# Mutations in a nanobody modelled against a Tudor domain-containing protein

The target is a Tudor domain-containing protein from Plakobranchus ocellatus, and the sequence used may represent a single domain of it. The binder is a nanobody (VHH) of 114 residues. All structures and effects on binding described here are computed predictions, not laboratory measurements.

Target sequence: MDSLHSLKLSEKAPELGDLQPGQMLAVACEDAWYPALVETPSAGGQNVTVSFAQLGKGLGAFRWPDGKDVHPVSRRSILDADLEIEPRAGGRLWVVKNAKNIQEKFKNM

Starting nanobody: QVQLVETGGGLVQPGGSLRLSCTASGFSIKNYLMTWYRQAPGKQRELVAVISSKGTWANYTDSVRGRFTISRDNTKNMVYLQMNSLKPEDTAVYYCNVFRDDSWGQGTQVTVSS

A model of the two together, with the target as the first chain:
């Protein structure tokens, strides 16, 4: 997902601690928030490298692209760092279980 | 050398139980979401279960919900799948994997037959 969406930034970096490879995040972009997976840890900088999901139909629905969509993101764009996800269609589709709470955080940025 | 090895498969009668184990070596699983997948002959590999890195939540495909339980022991670097009330349609090779990883082990065969 190359630059279709610009990151949306909070005023201050949230208190997220160290982000580790494999954590599921909700990342705010100007148009919407996206599930993403941490690829490399935050090495003392403001950015962490993630692979983005693609949005599906309905709030919190998503799927993974065939090739990874890897991009640095600011900690200021992270709405949640421990997403709970539920599979659909044998793992070809997914739903974020607490998407309404994340949507409210997104609206309040 | 990064490796995931599945064990515990076998032949069991319908209604029976099996517990699968997955041993990871060459890396620590503690930060990763971990999964079990299965593949029956002639079918696509399908997700069975996913568990969060700290084990705070787990989720399942509909066909196994309430019968299977994924768990993990990060200190032993292991993932488990407790399979109860087994049905013939659960017959498959079962694989454990790191969420979104594209490398697969040999798996362990589960056969449910009378």
């Amino acid at each position: 997902m190359d630059s279709l969406h610009s990151l949306k930034l909070s005023e201050k970096a949230p208190e997220l601690g160290d982000l580790q490879p494999g954590q599921m995040l909700a990342v705010a972009c100007e148009d919407a928030w996206y599930p993403a997976l941490v690829e490399t840890p935050s090495a003392g900088g403001q950015n962490v490298t993630v692979s983005f999901a693609q949005l599906g139909k309905g709030l919190g629905a998503f799927r993974w692209p065939d090739g990874k969509d890897v991009h640095p993101v600011s900690r200021r764009s992270i709405l949640d760092a421990d997403l709970e996800i539920e599979p659909r269609a044998g793992g070809r589709l997914w739903v974020v279980k607490n998407a309404k709470n994340i949507q409210e955080k997104f609206k309040n940025m | 050398q990064v490796q995931l090895v599945e064990t515990g498969g076998g032949l069991v009668q319908p209604g029976g139980s099996l517990r699968l184990s997955c041993t990871a070596s060459g890396f620590s699983i503690k930060n990763y979401l971990m999964t079990w997948y299965r593949q029956a002959p002639g079918k696509q590999r399908e997700l069975v279960a996913v568990i969060s890195s700290k084990g705070t939540w787990a989720n399942y495909t509909d066909s196994v919900r309430g019968r299977f339980t994924i768990s993990r022991d990060n200190t032993k670097n292991m993932v488990y799948l407790q399979m109860n009330s087994l049905k013939p349609e659960d017959t498959a090779v079962y694989y454990c994997n790191v969420f979104r990883d594209d490398s697969w082990g040999q798996g362990t065969q589960v056969t449910v037959s009378s």

The site combines strand residues of the target, including G22, M24, L37, I85, E86, P87 and W94, with loop residues such as Q20, P21, W64, L83, E84 and G90. It offers both hydrophobic side chains and a pair of acidic ones.

In the starting model, the nanobody's CDR1 lies along target Q20, P21, G22 and M24, while CDR2 meets W94 and the stretch from L83 to E86. CDR3 reaches L37, W64, I85 and W94. The framework also takes part: nanobody L47 rests against target P87 and W94 and shares a main-chain hydrogen bond with G90, and nanobody R65 forms a salt bridge with E86.

Residues are numbered sequentially along each chain, without an antibody numbering scheme. Every mutation is in the nanobody, and each design is compared with the working design, the highest-ranked sequence up to that point.

## 1. V50T

V50T, in CDR2, is far inferior to the starting design by the score. The original valine lies against the indole ring of target W94. With threonine, the model cannot place the nanobody reliably, so no new contacts can be described. Threonine has nearly the shape of valine but carries a hydroxyl in place of one methyl group, which suggests that a polar group is costly on this hydrophobic surface. The starting sequence remains the working design.

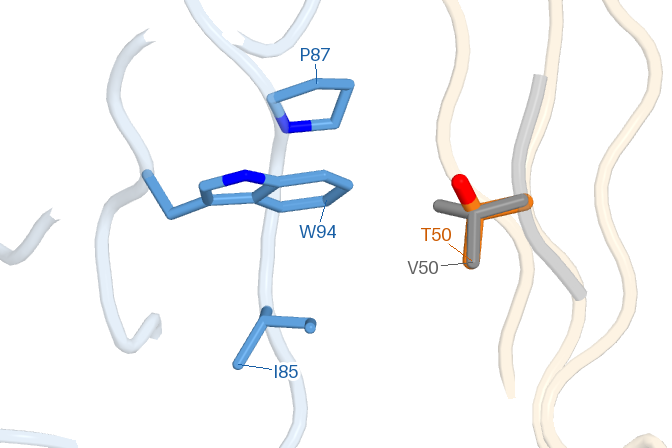
V50T near target I85, P87 and W94, with the old side chain in gray, the new one in orange and target residues in blue. Here and below, any dashes link polar atoms that lie close in one sampled model; a bond that most other predictions lack is treated as absent in the text.

## 2. N59Q

By the score, the CDR2 mutation N59Q is markedly inferior. Nanobody N59 hydrogen-bonds to target E84 and to the backbone of I85, and it touches E86. Glutamine keeps the E84 bond and the E86 contact but loses the bond to I85, and nanobody Y32 separates from target G22. An amide held one carbon farther out may be unable to reach the backbone, with no new interaction to compensate. N59 is retained.

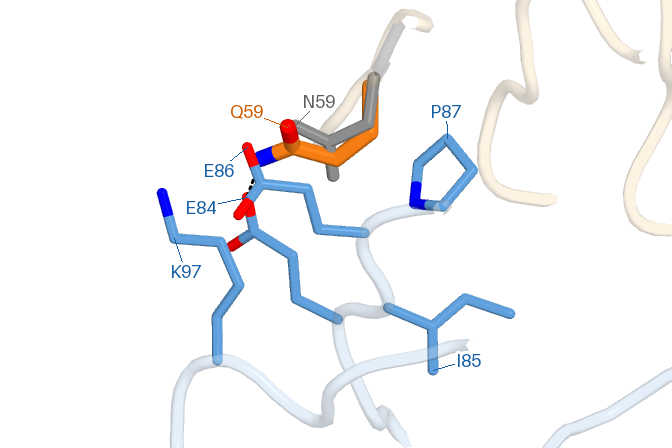
N59Q with target E84, I85, E86, P87 and K97.

## 3. W57D

W57D, also in CDR2, gives a design that is inferior by a wide margin. The tryptophan covers target L83, E84 and I85. Of these, aspartate touches only E84, placing one negative charge beside another, although it also forms a salt bridge with target K97.

Nearby, nanobody N59 exchanges its hydrogen bond to E84 for one to K97, and nanobody L47 and T61 gain contacts with target G91 and G90, respectively. These gains apparently fail to offset the lost hydrophobic coverage and the likely repulsion. The mutation is dropped.

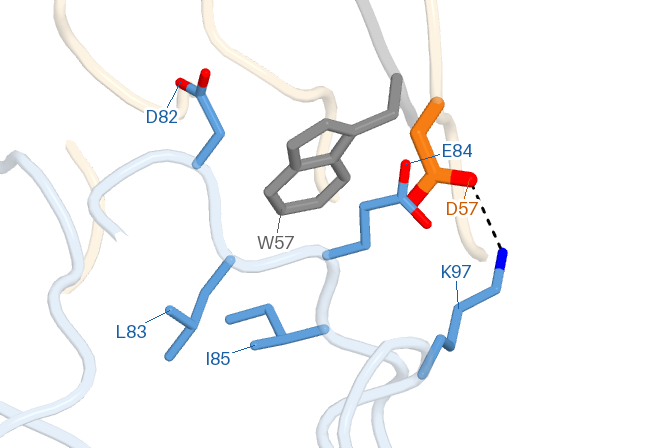
W57D with target D82, L83, E84, I85 and K97.

## 4. V50S

Serine at position 50 (V50S) leaves the design far inferior by the score. Where valine meets target W94, serine offers less nonpolar surface as well as a hydroxyl, and the predicted arrangement of the complex becomes uncertain. Together with V50T, this points to a need for nonpolar contact with W94. Valine stays.

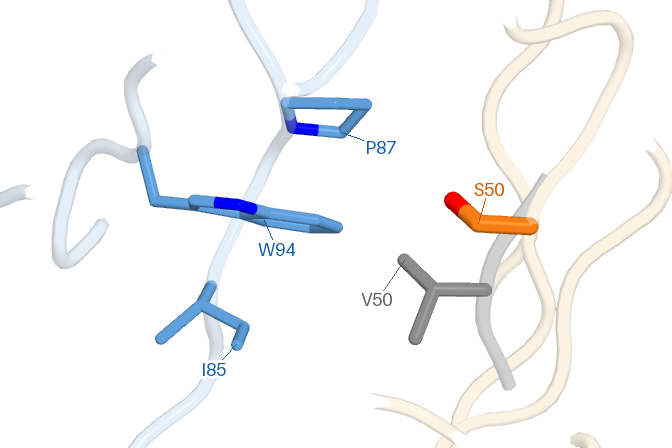
V50S with target I85, P87 and W94.

## 5. N59S

N59S scores about level with the working design. Serine keeps the hydrogen bond to the backbone of target I85 and the contact with E86, while giving up the bond to E84. This is the reverse of the glutamine pattern, and it suggests that, for a neutral polar residue here, the backbone bond matters more than the E84 bond. With no gain, the mutation is not adopted.

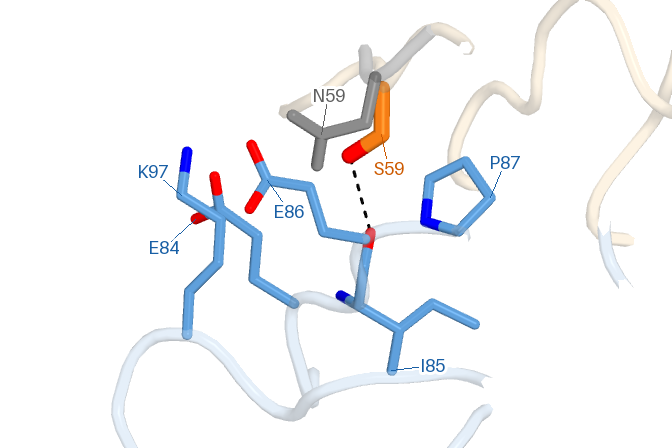
N59S with target E84, I85, E86, P87 and K97.

## 6. Y32S

The CDR1 mutation Y32S is strongly inferior by the score. Tyrosine lies against target P21 and G22, where an aromatic ring suits the proline ring and the exposed glycine backbone. Serine still touches G22 and hydrogen-bonds to the backbone of P21. Neighbouring L33 of the nanobody gains a main-chain bond with G22 and a contact with I85.

Farther away, the nanobody loses the L47 bond to target G90, the V50 contact with W94 and the N59 bond to E84. Removing the ring may let the nanobody shift toward CDR1 at the expense of the rest of the interface. Y32 is kept.

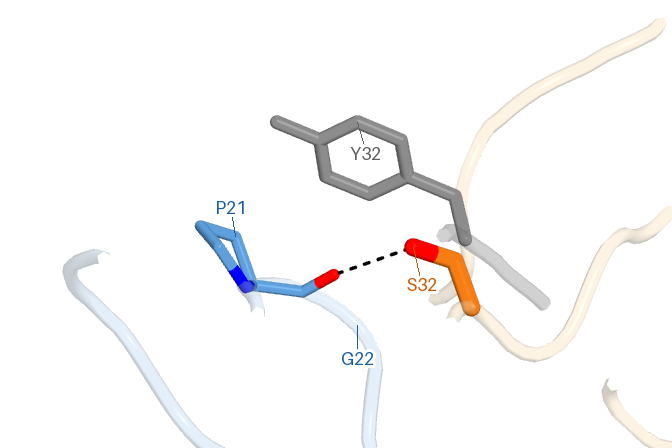
Y32S with target P21 and G22.

## 7. Y32T and R100S

Combining Y32T in CDR1 with R100S in CDR3 yields an inferior score. Threonine only grazes target P21 and G22, which the tyrosine covers. Arginine lies against target L37 and W64, whereas the shorter serine reaches only W64. Nanobody L33 again picks up a contact with I85. Both mutations remove contact surface, so either could be responsible, and neither is carried forward.

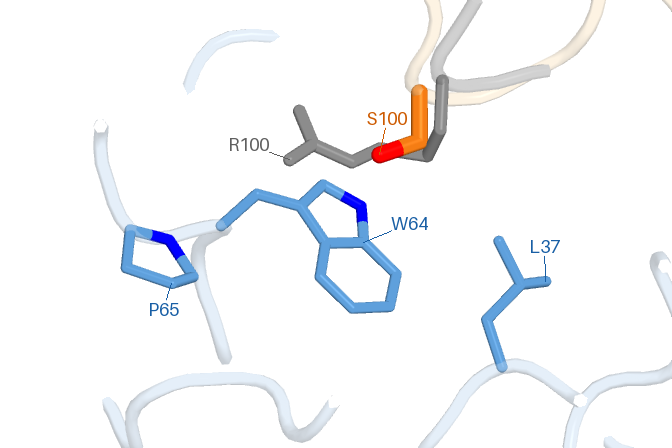
R100S with target L37, W64 and P65.

## 8. Y32A

With Y32A, the design is much inferior by the score. Alanine keeps the contact with target G22 but no longer reaches P21. As with serine, nanobody L33 gains a contact with I85 and N59 loses its bond to E84, though N59S suggests that this bond alone matters little. Since small polar and small nonpolar residues both fare poorly, the missing ring is the likelier cause. The working design is unchanged.

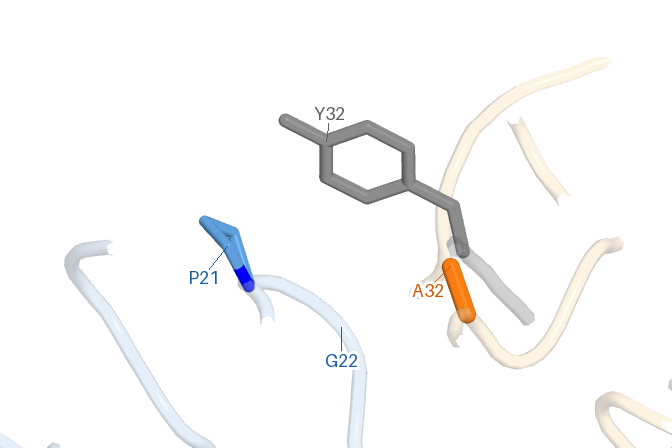
Y32A with target P21 and G22.

## 9. V50T and R100K

The pair V50T and R100K proves far inferior by the score. The original residues contact target W94 (V50) and target L37 and W64 (R100), but the mutant's position is too uncertain for contacts to be assigned. Lysine preserves the positive charge while giving up arginine's flat guanidinium group. V50T alone causes a similarly large drop, so the result says little about lysine. Both are discarded.

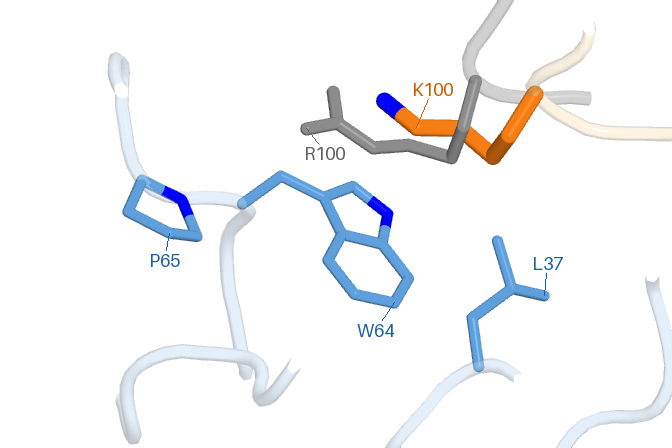
R100K with target L37, W64 and P65.

## 10. N31S and Y32I

Two adjacent CDR1 mutations, N31S and Y32I, together make the design inferior by the score. Serine maintains the asparagine's contact with target Q20 and adds a hydrogen bond to the backbone of P21. Isoleucine, unlike tyrosine, makes only marginal contact with P21 and G22. A branched aliphatic chain may be a poor substitute for a flat ring, although the two effects cannot be separated here. Neither mutation is retained.

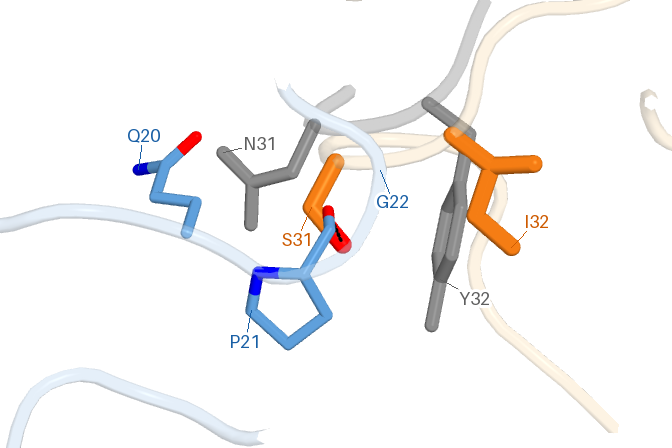
N31S and Y32I with target Q20, P21 and G22.

## 11. W57D and R100G

The score for W57D with R100G is greatly inferior. These mutations remove the side chains that cover target L83, E84 and I85 on one side and L37 and W64 on the other, and no dependable binding geometry emerges. Glycine may also make CDR3 more flexible, but W57D is damaging enough by itself that the contribution of R100G is unknown. The pair is set aside.

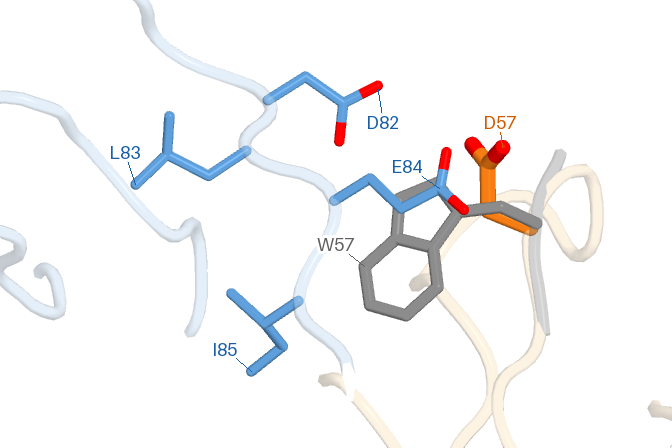
W57D with target D82, L83, E84 and I85, with the variant superimposed on the earlier design's pose.

## 12. N31Y and W57D

N31Y together with W57D is far inferior to the working design by the score. A bulky ring replaces the asparagine next to target Q20, and aspartate again replaces the tryptophan beside E84. The model does not settle on a trustworthy complex. The known cost of W57D could account for the drop, leaving the effect of tyrosine at position 31 unresolved. Neither change is kept.

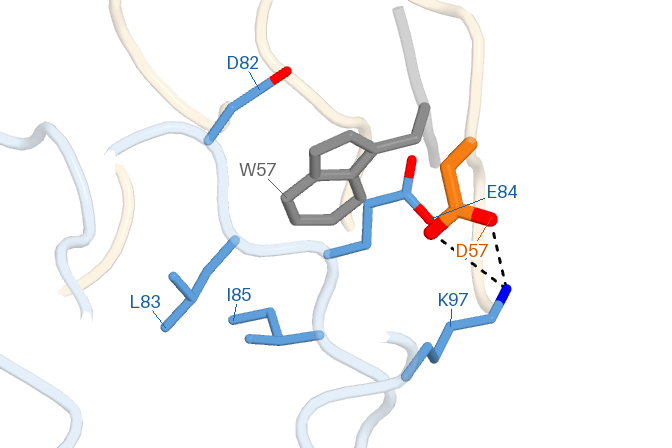
W57D with target D82, L83, E84, I85 and K97.

## 13. Y32V and V50F

Pairing Y32V with V50F produces a severely inferior score. The original contacts, with target P21 and G22 and with W94, have no reliable counterparts because the mutant's placement is uncertain. Valine removes the ring at position 32, and phenylalanine, although nonpolar, may be too large for the space beside W94. V50F is not examined alone, so crowding remains a conjecture. The starting sequence still stands.

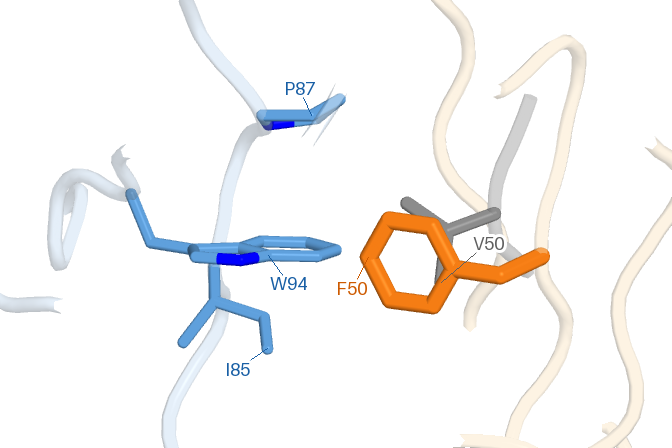
V50F with target I85, P87 and W94.

## 14. F99G

In CDR3, F99G is far inferior by the score. The phenylalanine sits among target L37, W64, I85 and W94, bridging hydrophobic residues from distant parts of the sequence. Glycine has no side chain to fill that space, and the prediction gives no well-defined docking arrangement. F99 appears to act as a hydrophobic anchor and is retained.

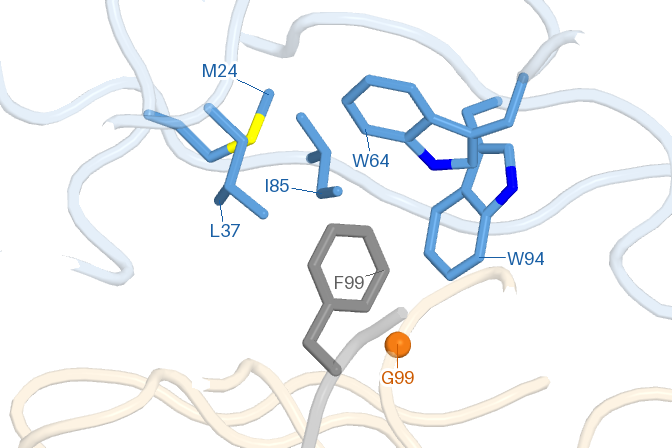
F99G with target M24, L37, W64, I85 and W94.

## 15. L33I

L33I, in CDR1, is superior to the working design by the score. Leucine and isoleucine both lie against target M24, so the contacts do not explain the difference. Isoleucine is equally hydrophobic but branches closer to the backbone, which might improve the fit against methionine or steady the local conformation. The L33I sequence becomes the working design.

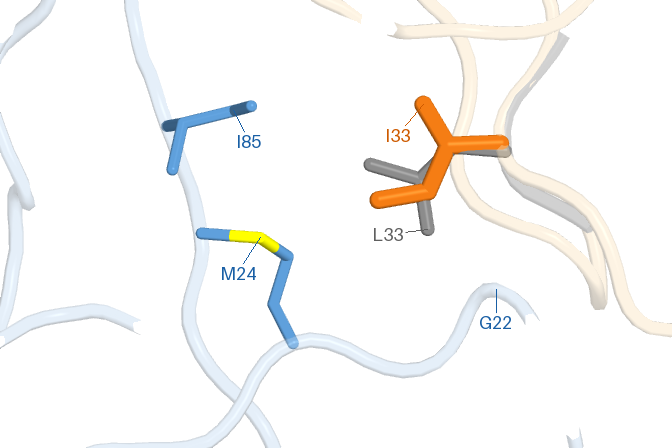
L33I with target G22, M24 and I85.

## 16. F99W

Added to the L33I design, F99W is inferior by a large margin. In this background the phenylalanine contacts target W64, I85 and W94, whereas the tryptophan variant cannot be positioned with any certainty. The larger indole may not fit among these residues. Taken with F99G, the result suggests a pocket that needs filling but has limited room. The working design keeps F99.

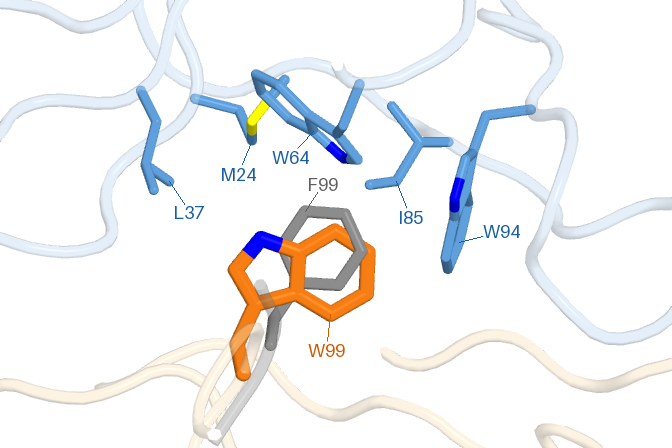
F99W with target M24, L37, W64, I85 and W94.

## 17. S52N and N59K

By the score, the CDR2 pair S52N and N59K is superior to the L33I design. Position 52 makes no consistent contact with the target as either serine or asparagine. At position 59, the hydrogen bonds to target E84 and the I85 backbone give way to salt bridges with both E84 and E86. The lysine also lies along E84, I85, E86 and P87, although it brings its positive charge near target K97.

Elsewhere, nanobody R100 gains a hydrogen bond to the backbone of target P65. Nanobody W57 loses its contact with L83 and a hydrogen bond to that residue's backbone, and nanobody R65 loses its salt bridge with E86. Charge pairing plausibly compensates for the lost I85 bond in a way that glutamine cannot, but neither mutation is examined alone, so the gain belongs to the pair. Both are carried forward.

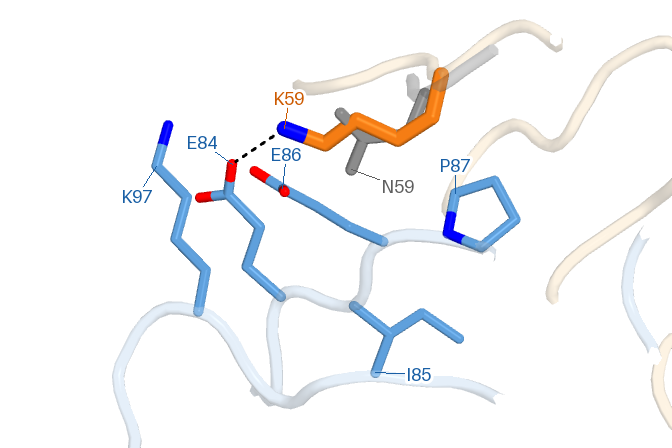
N59K with target E84, I85, E86, P87 and K97.

## Final design

The best design overall carries L33I, S52N and N59K. It is superior to the starting nanobody by the score, and its interface is predicted with confidence.

Final nanobody: QVQLVETGGGLVQPGGSLRLSCTASGFSIKNYIMTWYRQAPGKQRELVAVINSKGTWAKYTDSVRGRFTISRDNTKNMVYLQMNSLKPEDTAVYYCNVFRDDSWGQGTQVTVSS

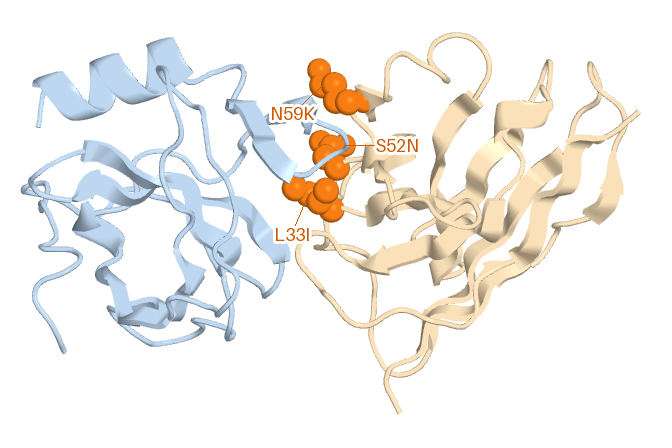
The whole final complex, with the target in pale blue, the nanobody in pale orange and side chains that differ from the start as orange spheres.

## What the predictions favor

The predictions favor closely fitted nonpolar residues against the target's hydrophobic surface. Nanobody F99 contacts target M24, W64, I85 and W94 in the final model, and both glycine and tryptophan are strongly disfavored in its place. Position 50 is best left as valine against W94, since even similarly shaped threonine fares poorly. Isoleucine is preferred to leucine at position 33, beside M24.

Around this core, the predictions favor keeping the aromatic rings of nanobody Y32, over target P21 and G22, and W57, over E84 and I85. Nanobody N31, L47 and R100 also remain in contact, but none is varied alone, so their requirements are less certain.

At position 59, lysine reaching between target E84 and E86 is favored in combination with S52N. Asparagine or serine bonding to the I85 backbone is tolerated, while glutamine is not. The changes to avoid are an acidic replacement for W57, polar residues at position 50, small residues at position 32 and large changes of size at position 99.